Designing a minibinder against ribosomal silencing factor RsfS

The target was the bacterial ribosomal silencing factor RsfS: MEPLLAILREAVDEKKAIDPVVLDLKNISSITDYFLICSGKTGVQVRSIVDNIMDKLSEAGIEQPSKEGYPEARWILLDFGNVVVHVMQETDREFYGLENLWHDAKLLN

The starting design was a minibinder of 93 residues: MIKLKVKKKGLVAEIIEEYKDKNGKTRAKLYYLNEITGESGTIDLLIDKDKKKEVYKEAKKKLKEEFKDDLPLALGFISLFLRIYEIYNKLTN

Structure prediction before any mutation:
């Protein structure tokens, strides 16, 4: 199991991220191995989830990625290379349908 | 020709031309359409299967600039293009 992925899953759970899912892309995508997708009800919650991720990374001594979309907090993307994290407001998650686009990926429990 | 439609939104992306640049790298002219707003255009992107990180980096840069006033829309089209790229790679292997 990826130690980074375990840290990320714990961080989003601590901030009560809505319906966190991990897509296993190893046999589908050559760009990354996993997507972690979750949502918040508001931009405040979305930023809080991302802030806790950054705190956990700092505690673990892991280099922090750049944050795309943080000010607007509709869709924040964190790119770790082998893992890409998508923290979205519920309405944008439904609208853009990222999970449906990658529907042939295996869900990790 | 590879075509991928986003189910919920009417975002469409399609490769309408494929060519080699002067360095031998494969590029595509990507047609994009937002069926909700009617906005459409074309954008040239690297799709070379041997330059995967460059493909991702260029797509992010160019599509974010193309849709700079709406980052979620830009990310939506980036995601659509990356799905097209993975299909393209399987078909050209």
């Amino acid at each position: 199991m990826e130690p980074l992925l375990a840290i990320l899953r714990e961080a989003v759970d601590e901030k009560k991220a809505i319906d966190p899912v991990v897509l296993d892309l190893k046999n589908i995508s050559s760009i990354t191995d996993y997507f972690l997708i979750c949502s918040g009800k508001t931009g405040v919650q979305v930023r809080s989830i991302v802030d806790n991720i950054m705190d956990k990374l700092s505690e673990a001594g892991i280099e922090q990625p750049s944050k795309e979309g943080y000010p607007e907090a509709r869709w924040i993307l964190l790119d770790f290379g082998n893992v890409v994290v998508h923290v979205m407001q519920e309405t944008d998650r439904e609208f853009y349908g990222l999970e449906n686009l990658w529907h042939d990926a295996k869900l990790l429990n | 020709m590879i075509k991928l439609k986003v189910k919920k939104k009417g975002l469409v992306a399609e490769i309408i031309e494929e060519y080699k640049d002067k360095n031998g790298k494969t590029r595509a002219k990507l047609y994009y359409l937002n069926e909700i707003t009617g906005e459409s255009g074309t954008i040239d992107l690297l799709i070379d299967k041997d330059k995967k990180k460059e493909v991702y980096k260029e797509a992010k840069k160019k599509l974010k600039e193309e849709f700079k006033d709406d980052l979620p829309l830009a990310l939506g089209f980036i995601s659509l293009f990356l799905r097209i790229y993975e299909i393209y790679n399987k078909l050209t292997n």

Let's begin with the site. The target offered a hydrophobic surface built from Phe35 and Trp75 on its strands and from Phe95, Tyr96, Leu98, Leu101 and Trp102 in and around a helical stretch. It also presented a loop carrying Ser29, Ser30 and Ile31, and the charged residues Glu68, Arg74, Asp79 and Asp104. The binder met this surface mainly with two helices, helped by its loops. Every structure and binding change I describe was predicted by computation, not observed.

1. The first trial changed the binder's lysine 9 to arginine and tyrosine 85 to leucine. Lys9, in a loop, had rested on the target's Phe95, and Tyr85, in the second helix, on the target's Ile31. Adding these changes was predicted to make binding far weaker. No reliable bound structure emerged, and this trial alone could not tell which change was responsible.

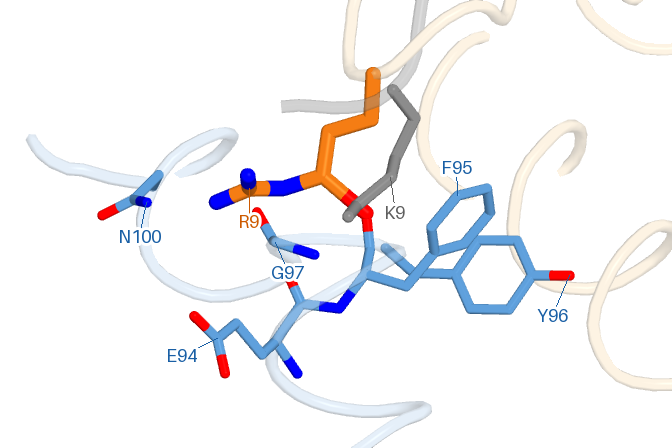
Lysine 9 to arginine near the target's Glu94, Phe95 and Tyr96, with the old side chain gray, the new one orange and target residues blue. In every panel, a dashed line is a polar contact in that particular model; a bond that most other predictions lack is treated as absent in the text.

2. Next came lysine 8 to glutamate and glutamate 86 to tyrosine. Lys8, on the first strand, had no lasting contact, while Glu86, on the second helix, hydrogen-bonded to the target's Ser29 and Ser30 and touched its Trp102. Under these changes, predicted binding was far worse. The binder could not be placed with confidence. Perhaps a bulky ring did not suit the serine loop, though the charge reversal at position 8 may also have mattered.

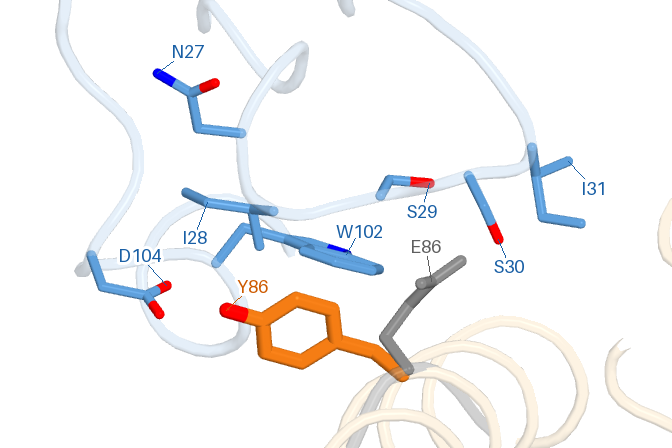
Glutamate 86 to tyrosine, laid onto the earlier design's pose, near the target's Ser29, Ser30 and Trp102.

3. This trial changed lysine 9 to leucine and leucine 75 to isoleucine. Lys9 had touched the target's Phe95, and Leu75, in the second helix, lay against the target's Trp75. Honestly, the modelled mutant looked like a large step backward. Its contacts were too uncertain to read. Isoleucine branches close to the backbone and may have fitted the helix poorly, but neither change was tested alone.

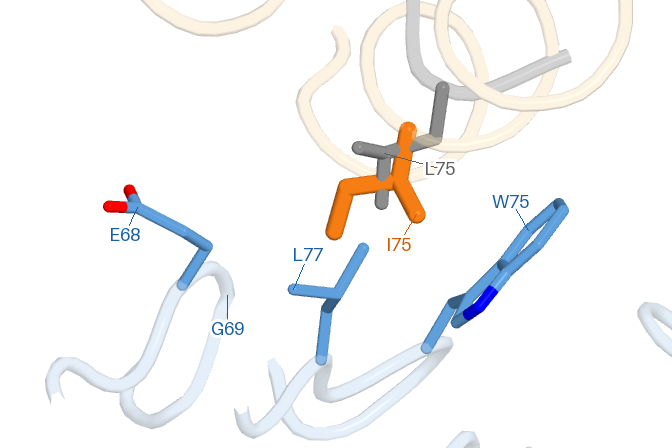
Leucine 75 to isoleucine near the target's Glu68, Trp75 and Leu77.

4. Here tyrosine 85 to leucine came by itself, replacing the ring that lay on the target's Ile31. Adding it was expected to make binding far weaker. Again there was no dependable complex, so this change was enough to account for the first trial's result. Leucine probably lacked the reach and broad face of tyrosine.

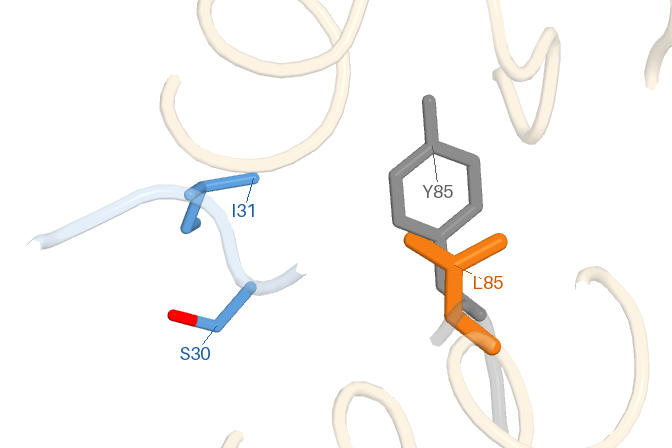
Tyrosine 85 to leucine beside the target's Ser30 and Ile31.

5. Then came proline 72 to methionine. Pro72 sat early in the second helix, against the target's Arg74 and Tyr96. Under this change, computed binding was far worse. No clear binding arrangement appeared, which suggested that the compact, rigid proline both shaped the helix's beginning and fitted those target side chains.

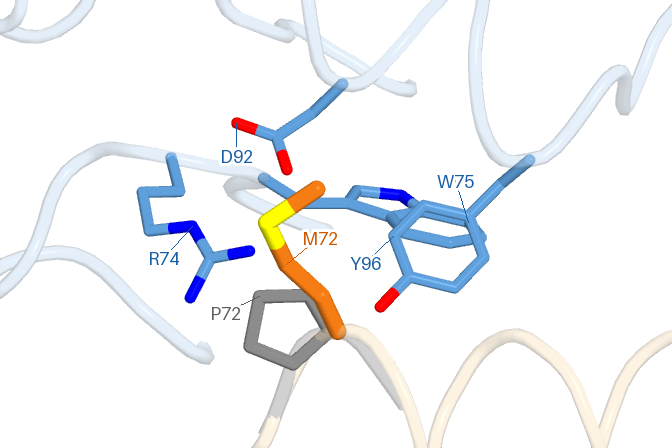
Proline 72 to methionine, laid onto the earlier design's pose, near the target's Arg74, Trp75 and Tyr96.

6. Still working from the starting design, this trial changed serine 79 to glutamine. From the second helix, Ser79 only grazed the target's Trp75, Leu98 and Leu101. The mutant looked like an improvement in the prediction, and it became the best design so far. Gln79 lay against the target's Phe35, Trp75 and Leu98 and hydrogen-bonded to its Trp102, so the longer side chain apparently filled a gap while finding a partner for its polar tip. Elsewhere, the binder's Lys8 and Leu82 reached the target's Gly97 and Trp102 respectively, while Lys60 lost its salt bridge to the target's Glu68.

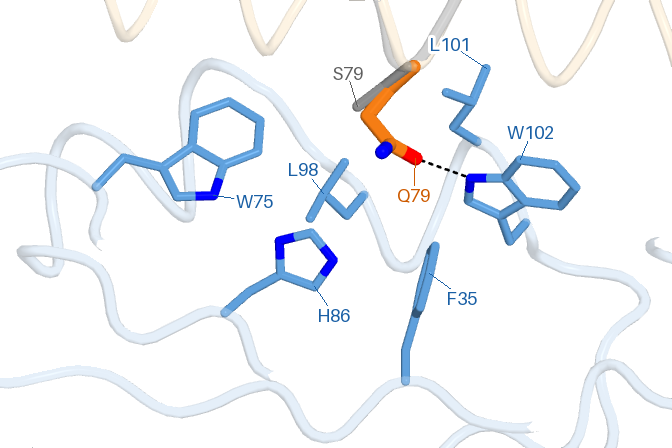
Serine 79 to glutamine among the target's Phe35, Trp75, Leu98 and Trp102.

7. With Gln79 carried forward, the changes were leucine 11 to methionine and arginine 83 to asparagine. Leu11, on the second strand, touched the target's Tyr96. Arg83, on the second helix, lay across the target's Leu101 and Trp102, hydrogen-bonded to that leucine's backbone and paired with the target's Asp104. Adding both was predicted to make binding far weaker. Met11 kept its contact, but Asn83 only touched Leu101, which the binder's Leu80 no longer reached. Losing arginine's length and charge seemed the likelier cause, although it was not isolated.

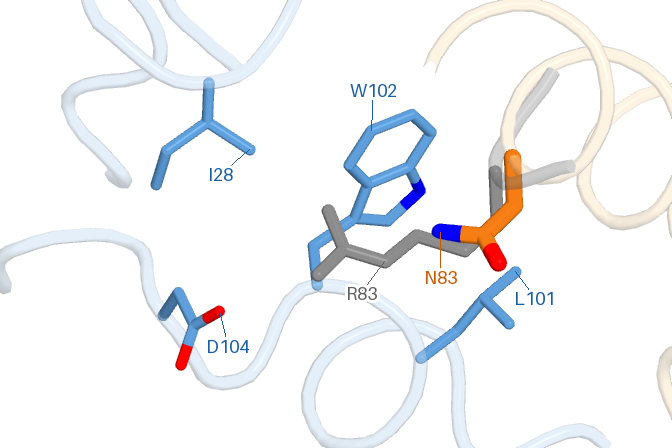
Arginine 83 to asparagine near the target's Leu101, Trp102 and Asp104.

8. The next change was glycine 76 to leucine, where the second helix just brushed the target's Trp75 and Tyr96. Under it, modelled binding was far worse. Leu76 did contact both rings, but the binder's Leu11 and Ile36 came off the target's Tyr96 and Phe95, and Leu73 lost its backbone hydrogen bond to that tyrosine. The added bulk probably wedged the surfaces apart.

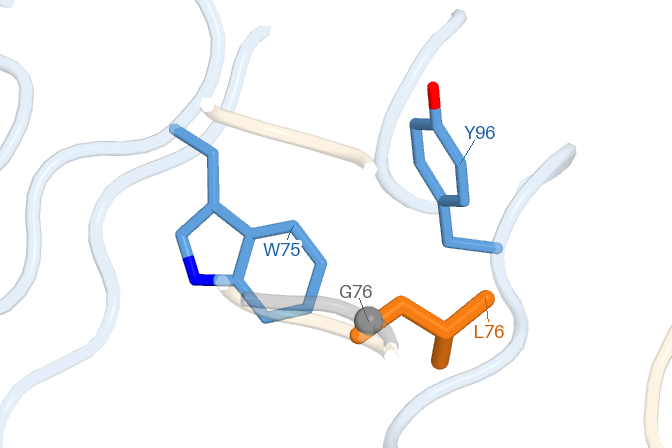
Glycine 76 to leucine beside the target's Trp75 and Tyr96.

9. This trial combined lysine 9 to asparagine with lysine 52 to proline. Lys9 touched the target's Phe95 and hydrogen-bonded to the backbone of its Glu94, while Lys52, in the first helix, rested on the target's Ser30. Honestly, the computed mutant looked like an improvement, and it became the best design so far. Asn9 stayed on Phe95 and bonded to that residue's backbone instead, and Pro52 stayed on Ser30. The binder's Leu11 now touched Phe95, and its Lys53 and Leu82 engaged the target's Ile31, though its Leu80 left the target's Leu101. Either change, or both, may have helped the binder settle.

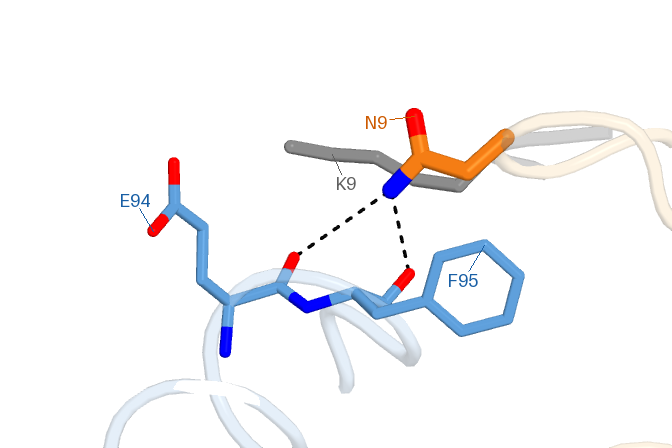
Lysine 9 to asparagine beside the target's Glu94 and Phe95.

10. On the design carrying Asn9, Pro52 and Gln79 came arginine 83 to lysine, at the position facing the target's Leu101, Trp102 and Asp104. Adding it was expected to leave binding about the same, and it was not kept. Lys83 preserved the packing and the salt bridge but dropped the backbone hydrogen bond. Set beside the asparagine result, this suggested that a long, positive side chain mattered more than that bond.

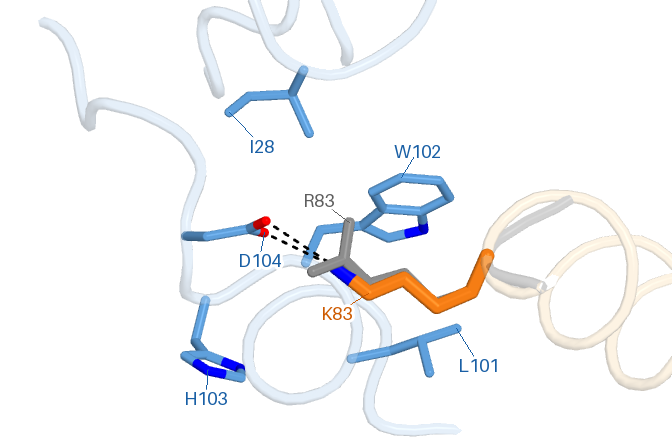
Arginine 83 to lysine near the target's Leu101, Trp102 and Asp104.

11. Next was lysine 8 to leucine, at a residue that by now touched the target's Gly97. Under this change, predicted binding was worse. Leu8 spread over the target's Tyr96, Gly97 and Leu101, but Leu11 lost the target's Phe95, and Gln79 lost the target's Phe35 and its hydrogen bond to Trp102. The local gain may have shifted the binder off more valuable contacts.

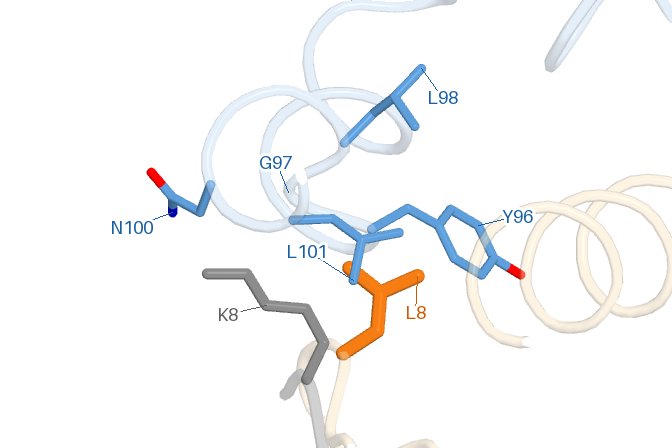
Lysine 8 to leucine near the target's Tyr96, Gly97 and Leu101.

12. This trial changed leucine 63 to phenylalanine, at a first-helix position with no consistent target contact. Honestly, the mutant looked like a wash in the prediction, and it was set aside. Phe63 did not engage the target either, which was probably why little changed.

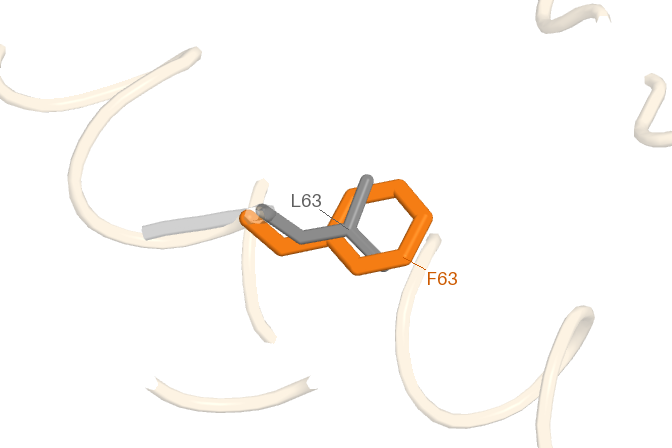
Leucine 63 to phenylalanine, with no target residue near enough to draw.

13. Then came asparagine 34 to aspartate, on the third strand, and isoleucine 84 to alanine, on the second helix. Neither original residue held on to the target. Adding the pair was predicted to make binding little different, so it was not carried forward. The new residues also stayed clear of the target. The binder's Lys8 picked up the target's Tyr96, and Lys53 bonded to the backbone of the target's Gly81, without evident benefit.

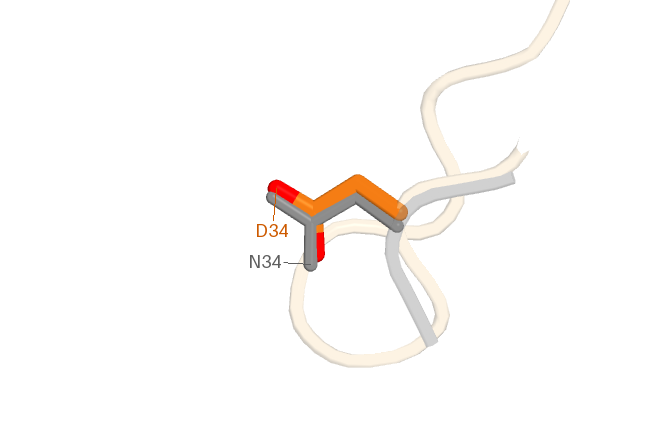
Asparagine 34 to aspartate, with no target residue near enough to draw.

14. The next changes were lysine 53 to glutamate and glutamate 86 to aspartate. Lys53, in the first helix, hydrogen-bonded to the backbone of the target's Ile31, and Glu86 engaged the target's Ser29, Ser30 and Trp102. Under these changes, modelled binding was essentially unaffected, and the best design so far stood. Glu53 made no lasting contact, while Asp86 touched the target's Ile28 and Ser29 and hydrogen-bonded to its Trp102. Gln79 gave up its own bond to that tryptophan and its contact with the target's Phe35, and Asp70 lost its salt bridge to the target's Arg74. Gains and losses may have cancelled.

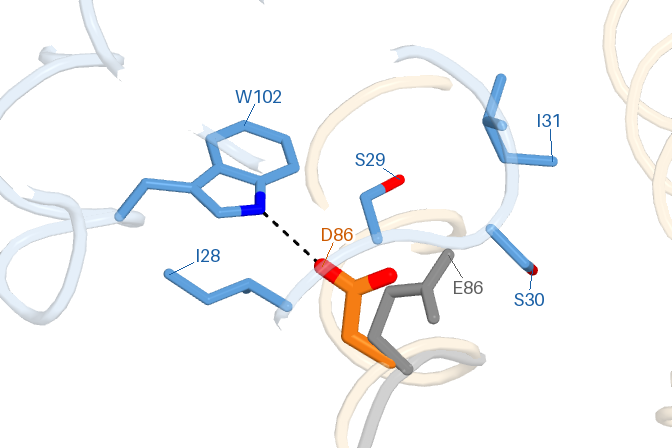
Glutamate 86 to aspartate near the target's Ile28, Ser29, Ser30 and Trp102.

15. Here the change was lysine 60 to arginine, at a first-helix residue that formed a salt bridge with the target's Asp79. The computed mutant looked like a wash and was not kept. Arg60 paired with both Glu68 and Asp79 of the target, but surface salt bridges compete with water, so the extra one may have been worth little.

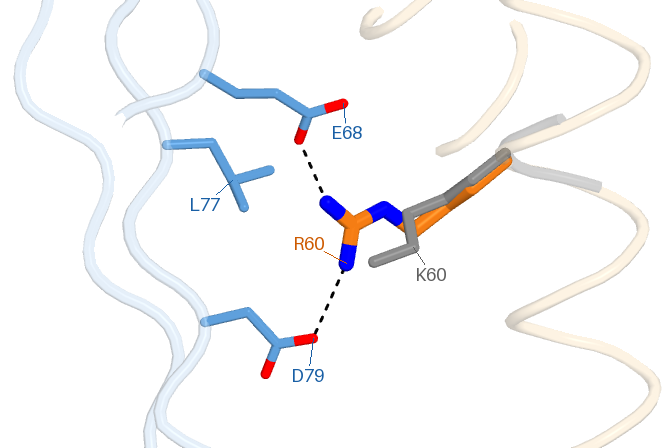
Lysine 60 to arginine near the target's Glu68, Leu77 and Asp79.

16. This trial changed lysine 64 to asparagine and tyrosine 85 to histidine. Lys64, in the first helix, paired with the target's Glu68, and Tyr85 covered the target's Ile31. Adding both was expected to make binding weaker. Asn64 scarcely reached Glu68 and His85 had no stable contact, although the binder's Pro52 and Lys53 gained contacts with the target's Ile31 and Gly81. Either loss could have been responsible.

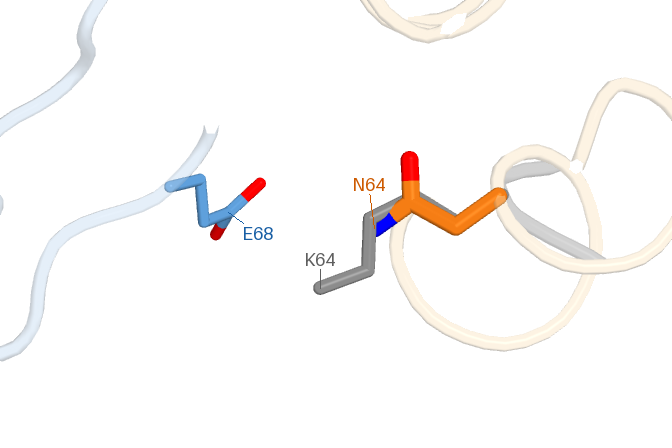
Lysine 64 to asparagine beside the target's Glu68.

17. Next came proline 52 to glutamine and proline 72 to phenylalanine. Pro52 touched the target's Ser30, and Pro72 its Arg74 and Tyr96. Under these changes, predicted binding was far worse. No trustworthy complex emerged. That echoed methionine at position 72 and fitted a need for proline there, though Gln52 may have contributed.

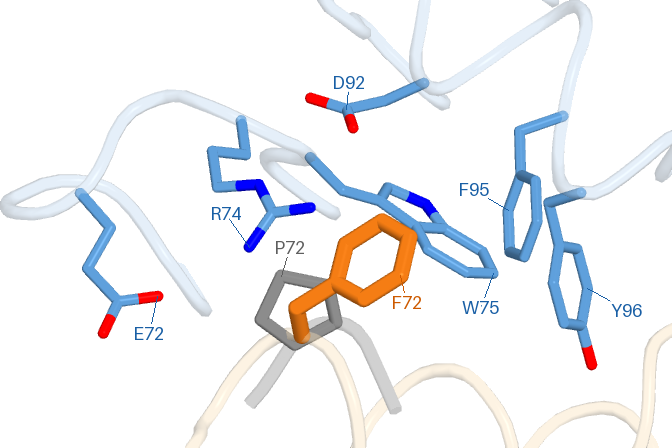
Proline 72 to phenylalanine near the target's Arg74, Trp75 and Tyr96.

The best design overall came from trial 9 and carried lysine 9 to asparagine, lysine 52 to proline and serine 79 to glutamine. It was predicted to bind far better than the start, with a confidently modelled interface.

Its sequence was: MIKLKVKKNGLVAEIIEEYKDKNGKTRAKLYYLNEITGESGTIDLLIDKDKPKEVYKEAKKKLKEEFKDDLPLALGFIQLFLRIYEIYNKLTN

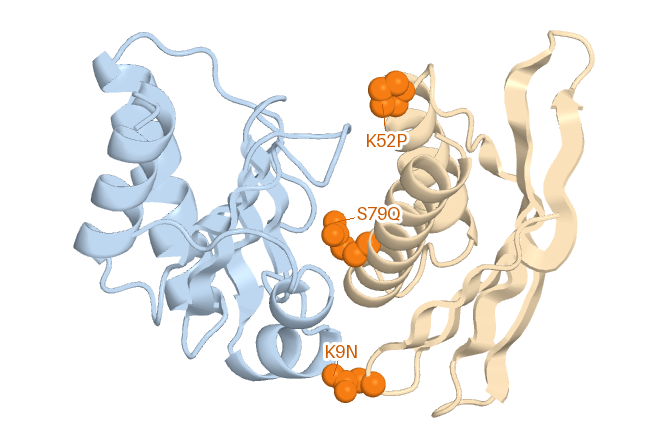
The whole final complex, with the target pale blue, the binder pale orange and the side chains that differ from the start as orange spheres.

So what did this target want? The predictions favored an interface carried by the binder's second helix, with compact Pro72 and tiny Gly76 near the target's Tyr96, and Leu75 against its Trp75. They favored glutamine at 79, reaching the target's Phe35 and Trp102, a long positive side chain at 83 for its Asp104, and tyrosine at 85 over its Ile31. An acidic residue at 86 suited the target's serine loop. Around that core, Asn9 and Pro52 were favored as a pair, Leu11 and Ile36 covered the target's Phe95, and positive residues at 60 and 64 met its Asp79 and Glu68.

The predictions argued against bulk at binder positions 72 and 76 and leucine at 8 or 85. Less certainly, because those changes came in pairs, they argued against a short neutral residue at 83 or a large ring at 86. They favored filling a gap when the surrounding packing survived, and disfavored hydrophobic contact gained at that packing's expense.